# Substitutions in a minibinder against pullulanase

The target is pullulanase from Pseudoalteromonas.

Target sequence: MNKASLSTLALASLVLVGCSSTDDSLLEQTSNVGNVDTTLYLRGDFTLWEAQKAYQLTQQTANVYSTKVKFGSIGKAYEFKVADANWTQGYNCGFKNEDLDKFLEVGIPVQANCDSVYNYFSFTPYEAGWYEVSINFRNKSTPLVTINQIFE

Starting binder sequence: SMTEEERQALLARIQTIIDQAQRGIEKVQAVIARLSKNPTPENEEDIPLLQGALENAQRRLAHYQGKKAEVEAQ

Co-folded model of the target and the binder:
Amino acid sequence: MNKASLSTLALASLVLVGCSSTDDSLLEQTSNVGNVDTTLYLRGDFTLWEAQKAYQLTQQTANVYSTKVKFGSIGKAYEFKVADANWTQGYNCGFKNEDLDKFLEVGIPVQANCDSVYNYFSFTPYEAGWYEVSINFRNKSTPLVTINQIFE
Amino acid sequence: SMTEEERQALLARIQTIIDQAQRGIEKVQAVIARLSKNPTPENEEDIPLLQGALENAQRRLAHYQGKKAEVEAQ
Repeated sequence: MNKASLSTLALASLVLVGCSSTDDSLLEQTSNVGNVDTTLYLRGDFTLWEAQKAYQLTQQTANVYSTKVKFGSIGKAYEFKVADANWTQGYNCGFKNEDLDKFLEVGIPVQANCDSVYNYFSFTPYEAGWYEVSINFRNKSTPLVTINQIFE
Repeated sequence: SMTEEERQALLARIQTIIDQAQRGIEKVQAVIARLSKNPTPENEEDIPLLQGALENAQRRLAHYQGKKAEVEAQ
């Protein structure tokens, strides 16, 4: 038996148990892809902890946001968070476990706590140049933060 | 050609990168272990990604260990 469908509505409503009666949730792409309803920034000592457009994260995939940053001072510990302009809870991300997640190593994902007022990440480059800082919200309770080196 | 001072600085920097890679390997192994002890669907989906990062870190370590050996043999 064919169910009546509100096909003028977005496609993915069936995934949510007990959701609205809407079968098609294509409008999800505005709300689900925008799980992050705010603008995220890399905020750190190199921005005087301010939100600056140059350090805005842009969406790379459904769950991944990233930005590029130049770190030129070899041996300097750069300290930063991923956060919105208002330090909003849920969008104020630092390390989850200090001993495992605070000190970033190239290519090694760490777990984030995005309800953190004081936790941060630290990265000490031993090769100067461009890096990409990414946050993956696939696991929304513990997003993964990674820094990778960019080579031309 | 490189001076001995420059060669020693290069060896010291390569060693620092090796130490960084070794720390990264230990950290990602600890995260995988922690996620494996709490096997939610979300954690289980993260484990293959972390295992890939571990493999890349092991290749990076081997690369710089080889580079160190080459510089030492000069």

All structures and binding effects described here come from computation, not from measurement.

## Helix 1 and the target's Glu105 and Tyr126 loops

Does I17R/G24V leave predicted binding better or worse than in the starting design?

Prediction: Far worse. In the binder's helix 1, Ile17 rests against target Glu127, while Gly24 grazes target Glu105 and Ile108. The variant has no reliable bound position. Valine may need room that glycine leaves free, or arginine may be a poor replacement for compact, nonpolar isoleucine, but the two effects cannot be separated.

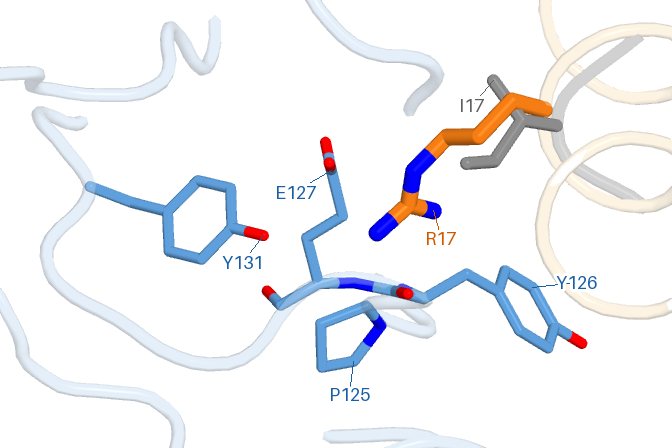
I17R is overlaid on the earlier pose, with the old side chain gray, the new one orange, and target residues, including Tyr126 and Glu127, blue. Each close-up shows one of several predicted models, with close polar atoms joined by dashes; the discussion ignores those that don't recur across predictions.

What does K27E do to the expected affinity?

Prediction: It reduces it sharply. Binder Lys27 donates a hydrogen bond to the backbone of target Phe103 and forms a salt bridge with target Glu105. Glutamate can do neither and probably repels Glu105, which would explain why no convincing complex emerges.

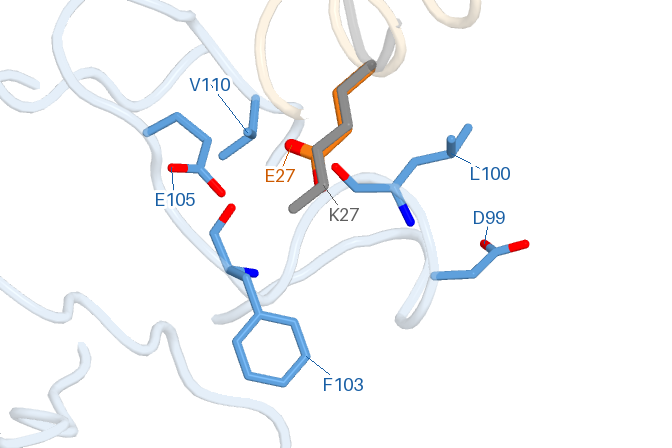
K27E is overlaid on the earlier pose beside target Asp99, Phe103 and Glu105.

Does K27M loosen the binder's modelled hold on the target?

Prediction: Yes, greatly, and the binder's placement becomes uncertain. Methionine is long and flexible like lysine, but has no charged amino group to offer target Phe103 and Glu105. Since a neutral residue also fares badly, this position seems to need more than an absence of repulsion.

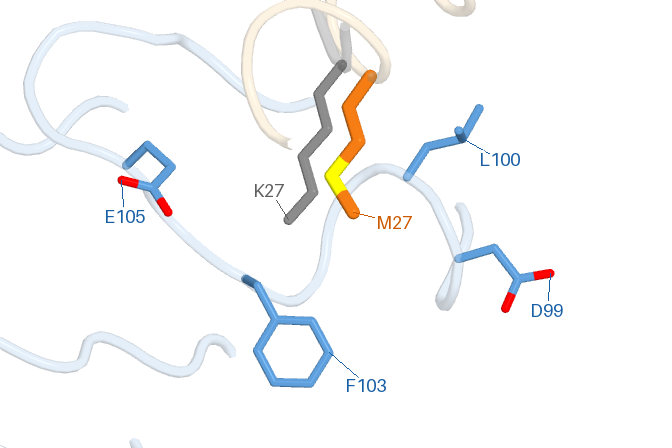
K27M is shown with target Leu100, Phe103 and Glu105.

True or false: Q20F changes computed binding very little?

Prediction: False; binding deteriorates. Binder Gln20 lies against target Glu105 and hydrogen bonds to it, whereas the phenylalanine variant cannot be placed with confidence. The cause could be the lost hydrogen bond or the difficulty of fitting a bulky ring beside an acidic residue.

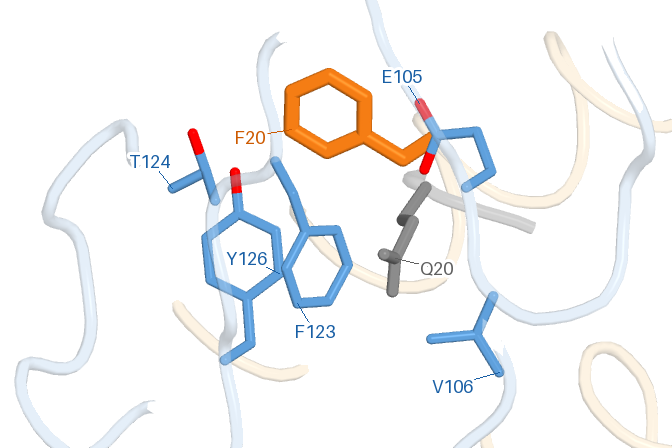
Q20F is shown with target Glu105, Val106 and Tyr126.

## The target's Asn139 loop and the middle of the interface

Is N43D expected to make a better or a worse binder?

Prediction: A better binder. Residue 43, in the binder's helix 2, only brushes target Asn139 as either asparagine or aspartate. Elsewhere, binder Arg13 gains contact with target Tyr126. A negative charge may suit the neighborhood of target Arg138, though the local contacts do not explain the gain. N43D is carried forward into the parent sequence, the best design so far, on which variants are built.

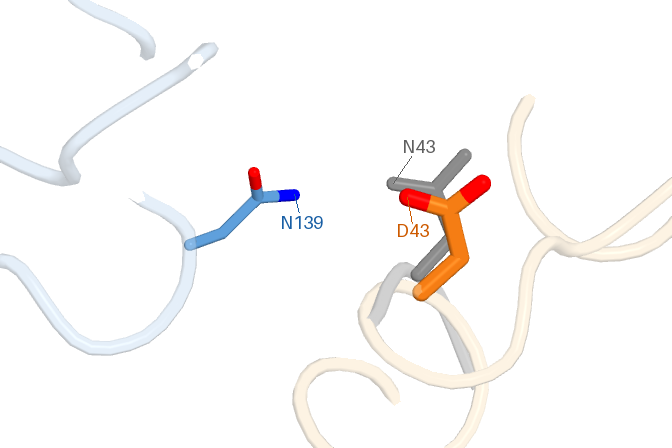
N43D is shown with target Asn139.

Is modelled binding better or worse with K27I than with the parent sequence?

Prediction: Much worse. In this parent, binder Lys27 lies along target Leu100 and still hydrogen bonds to the backbone of target Phe103. Isoleucine yields no dependable binding arrangement. Although it is chemically compatible with leucine, nonpolar contact apparently cannot replace lysine's reach and charged tip.

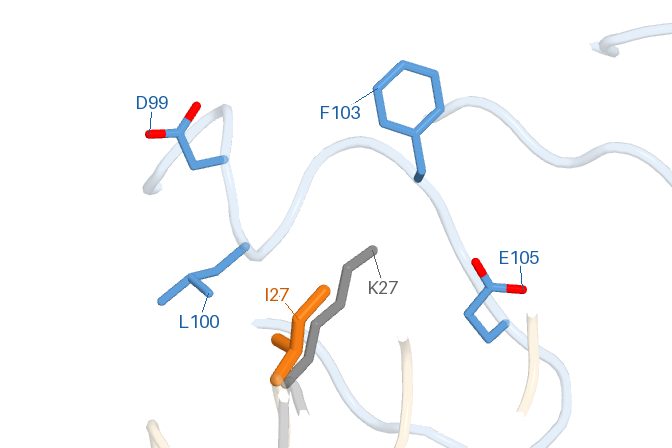
K27I is overlaid on the earlier pose near target Leu100, Phe103 and Glu105.

How does E42N affect predicted affinity?

Prediction: It lowers it substantially. Binder Glu42 sits against target Asn139, and with asparagine the complex is no longer well defined. The new side chain is shorter and neutral, so it may lose both that contact and a broader attraction to target Arg138.

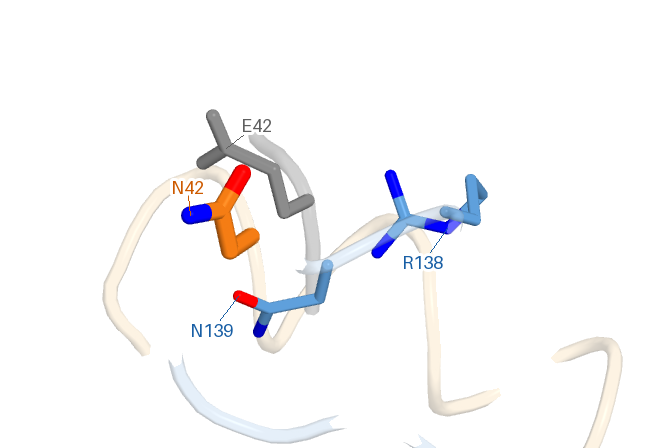
E42N is shown with target Arg138 and Asn139.

Does L49A weaken the computed hold on the target?

Prediction: Yes, by a wide margin. Binder Leu49 makes only glancing contact with Asn136 on a target strand, yet the alanine variant has no trustworthy pose. That contact hardly explains so large a loss. Leucine may also exclude water or support the packing of helix 2.

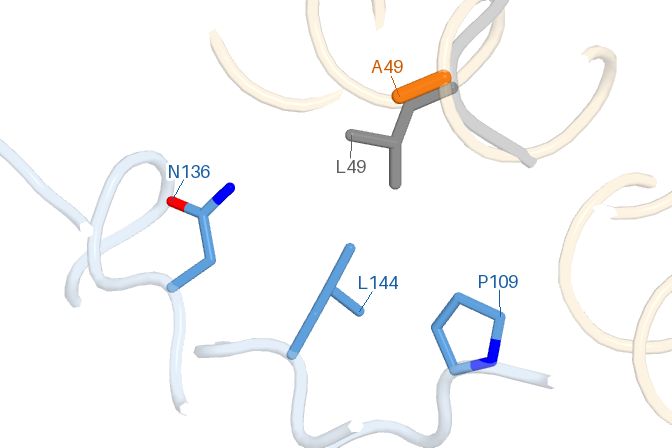
L49A is shown with target Pro109, Asn136 and Leu144.

True or false: K27L/A53Y leaves predicted binding about the same?

Prediction: False; binding deteriorates severely. In the parent sequence, binder Lys27 engages target Leu100 and Phe103, and binder Ala53 nestles against target Pro109. The variant finds no clear placement. Leucine removes a hydrogen bond donor and tyrosine may crowd the proline, so either substitution could be responsible.

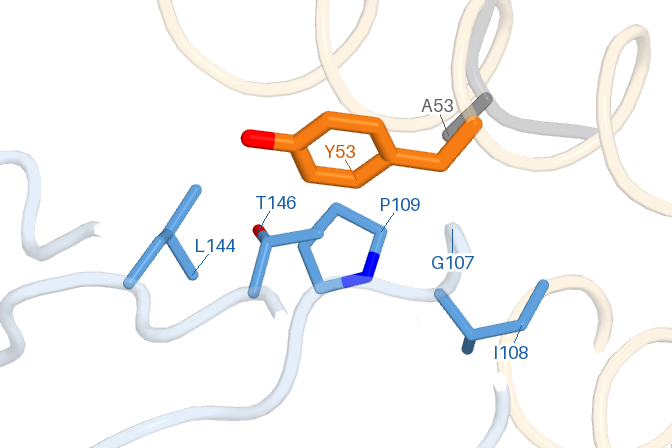
A53Y is overlaid on the earlier pose near target Ile108, Pro109 and Leu144.

Would I17R/E45K give a better or a worse binder in the model?

Prediction: A far worse binder. Binder Ile17 contacts target Tyr126 and Glu127, while binder Glu45 just reaches target Arg138. With both replaced, the bound position is unresolved. Lysine could repel Arg138, and I17R has now appeared in two poor variants, but neither substitution is tested alone.

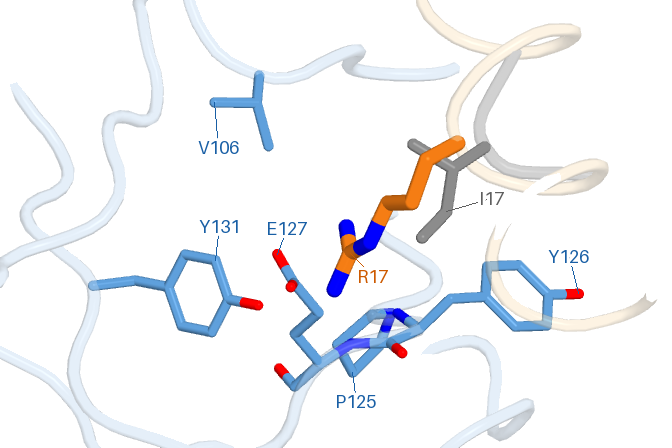
I17R is overlaid on the earlier pose near target Val106, Tyr126 and Glu127.

## The target surface from Val106 to Gln111

Does A57V leave expected binding better or worse?

Prediction: Worse. Binder Ala57, in helix 2, lightly touches target Ile108. Valine settles against target Gly107, but binder Arg13 loses its contact with target Tyr126. The added bulk may nudge the binder enough to spoil its fit elsewhere, so a new contact need not be a net gain.

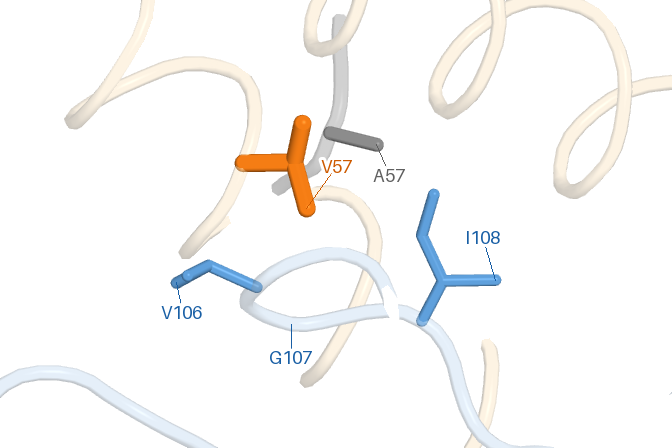
A57V is shown with target Val106, Gly107 and Ile108.

What happens to computed affinity with V31L?

Prediction: It rises markedly. Binder Val31, in helix 1, only skims target Leu100 in the parent sequence, whereas leucine packs against Gln111 on a target strand. Its longer reach probably fills the space better, and leucine is also generally more comfortable in a helix. V31L joins N43D in the parent sequence.

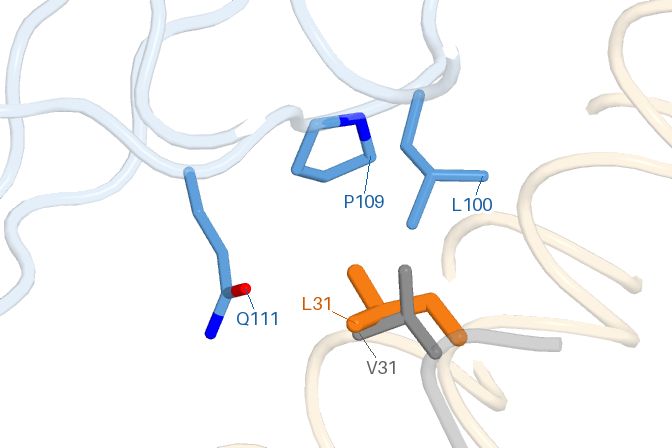
V31L is shown with target Leu100, Pro109 and Gln111.

Is R60W expected to reduce the binder's grip?

Prediction: Yes, considerably. Binder Arg60 leans on target Val106, but tryptophan finds no lasting partner. Binder Asp46 gains a hydrogen bond to target Asn139, while binder Arg13, Ile17 and Tyr64 lose interactions with target Tyr126 or Glu127. The rigid ring seems unable to stand in for arginine's flexible chain, unsettling that end of the interface.

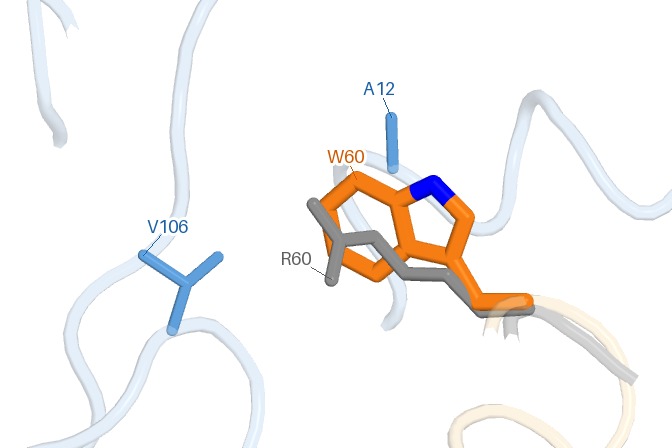
R60W is shown with target Ala12 and Val106, with the old binder overlaid on the new pose.

True or false: T16Q/A53V makes little difference to modelled binding?

Prediction: False; binding becomes much weaker. Binder residue 16 contacts target Tyr126 as either threonine or glutamine. Valine at binder position 53 keeps alanine's contact with target Pro109 and adds target Ile108, but binder Asp46 parts from target Leu144. Valine may prop helix 2 away from the surface, although T16Q could share the blame.

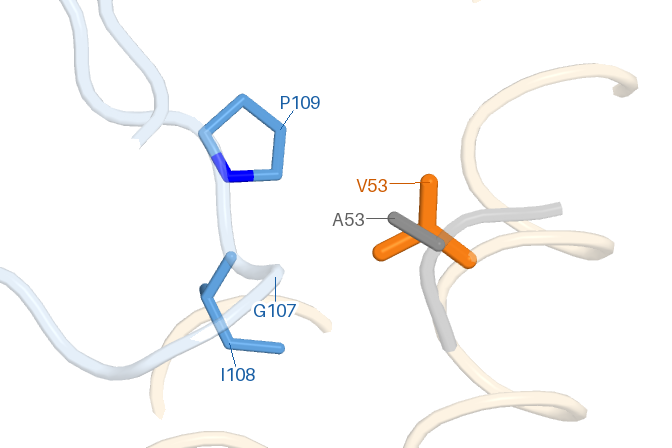
A53V is shown with target Gly107, Ile108 and Pro109.

Is G24K predicted to make this a better or a worse binder?

Prediction: A much worse binder. Binder Gly24 sits just within reach of target Glu105 and Ile108, and lysine there leaves no credible pose. A positive charge near Glu105 might look attractive, but there is probably too little room for the side chain. Crowding would also fit the earlier variant containing G24V.

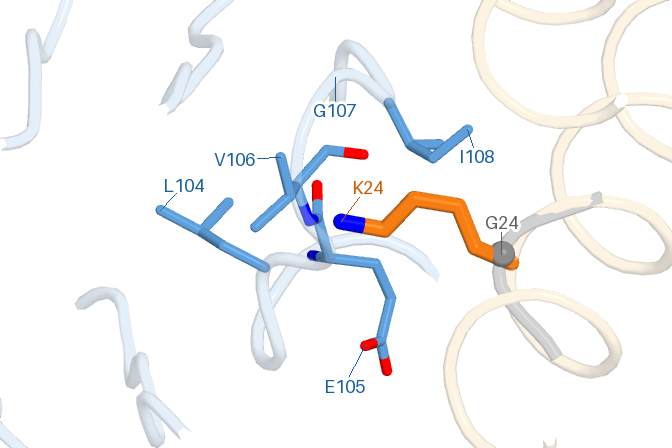
G24K is overlaid on the earlier pose beside target Glu105, Gly107 and Ile108.

Compared with the parent sequence, is computed binding better or worse with A57K?

Prediction: Far worse. Binder Ala57 has only marginal contact with target Ile108, and the lysine variant cannot be positioned reliably. With valine and lysine both unfavorable despite their different chemistry, limited space is the likeliest common cause.

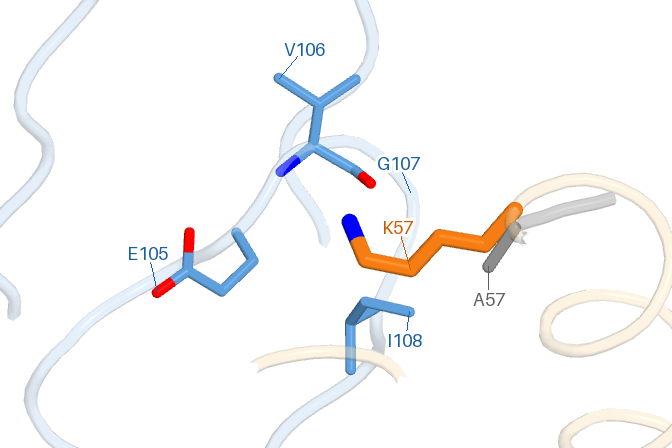
A57K is overlaid on the earlier pose beside target Val106, Gly107 and Ile108.

## The target's Tyr126 loop and charged patches

What does I17L/E45Y do to modelled affinity?

Prediction: It reduces it. Binder Ile17 touches target Tyr126 and Glu127, but leucine maintains neither contact. Tyrosine at binder position 45 rests on target Arg138 as glutamate does, though without the complementary charge. The pose shifts: binder Arg60 trades packing on target Val106 for a hydrogen bond to its backbone, binder Arg13 leaves target Tyr126, and binder Tyr64 loses its hydrogen bond to target Glu127. Shape at 17, charge at 45 or both may matter.

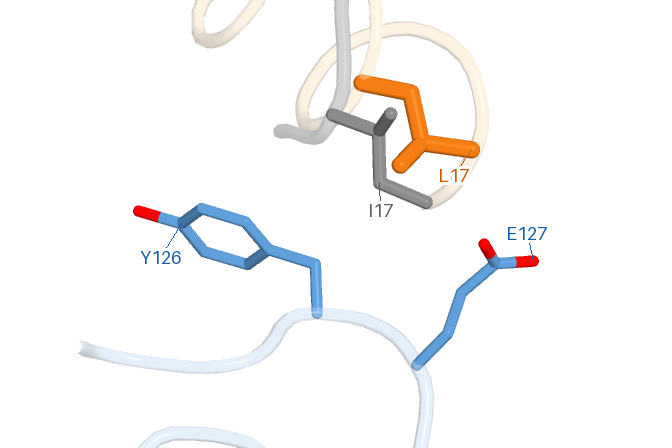
I17L is shown with target Tyr126 and Glu127.

Does Q20A/K27R loosen the predicted hold on the target?

Prediction: No, the hold becomes firmer. Binder Ala20 retains glutamine's contact with target Tyr126. Binder Arg27 keeps lysine's hydrogen bond to the backbone of target Phe103 and, relative to this parent, adds packing on target Leu100 and a salt bridge with target Glu105. Binder Ala30 and Leu31 also meet target Leu100, and binder Arg34 exchanges a hydrogen bond to target Gln111 for a salt bridge with target Asp99. Binder Arg13 loses contact with target Tyr126.

Arginine's broad, charged tip plausibly serves several partners at once, but alanine's preference for helices could contribute too, so the credit belongs to the pair. Both substitutions are carried forward.

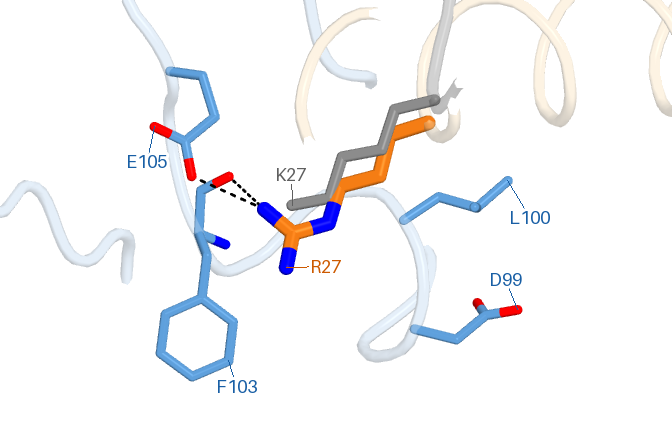
K27R is shown with target Asp99, Leu100, Phe103 and Glu105.

## The whole interface

The best design overall is Q20A/K27R/V31L/N43D. It is predicted to bind far better than the starting design, and its interface is modelled with confidence.

Final binder sequence: SMTEEERQALLARIQTIIDAAQRGIERVQALIARLSKNPTPEDEEDIPLLQGALENAQRRLAHYQGKKAEVEAQ

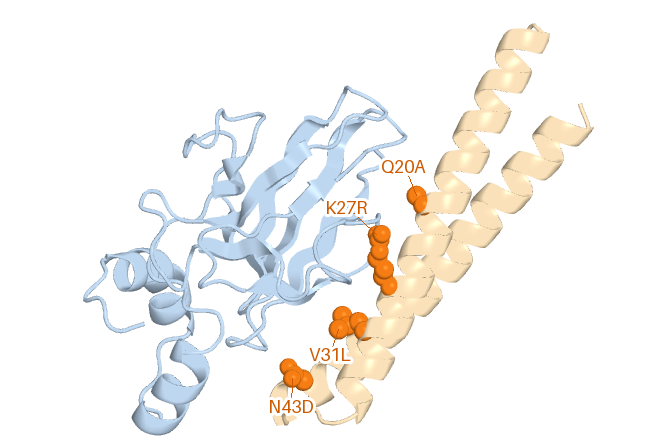
The final complex is shown with the target pale blue, the binder pale orange and the side chains that differ from the start as orange spheres.

On the binder's helix 1, the predictions favor a long, positively charged hydrogen bond donor at position 27, facing target Glu105 and the backbone of target Phe103. Lysine or arginine serves, while glutamate, methionine and isoleucine each do badly. Leucine is favored over valine at binder position 31, against target Leu100 and Gln111. In the best design, binder Arg23 and Arg34 pair with target Glu105 and Asp99, binder Val28 covers target Ile108, and binder Thr16, Ile17 and Ala20 line the target's Tyr126 loop.

On helix 2, they favor acidic side chains near target Arg138 and Asn139. Binder Glu42, Asp43, Glu45 and Asp46 form a network of hydrogen bonds and salt bridges there, and single substitutions at 42 and 43 both favor the acid over asparagine. Further along, nonpolar binder Leu49, Leu50 and Ala53 gather around target Pro109, binder Arg60 lies on target Val106, and binder Tyr64 hydrogen bonds to target Glu127.

The predictions also favor small residues where the binder passes target Gly107 to Pro109: glycine at 24, alanine at 57 and probably alanine at 53, which is changed only alongside other substitutions. They argue against enlarging these positions, trimming binder Leu49 to alanine, placing bulky aromatic rings at binder positions 20 or 60, or removing the positive charge at binder position 27.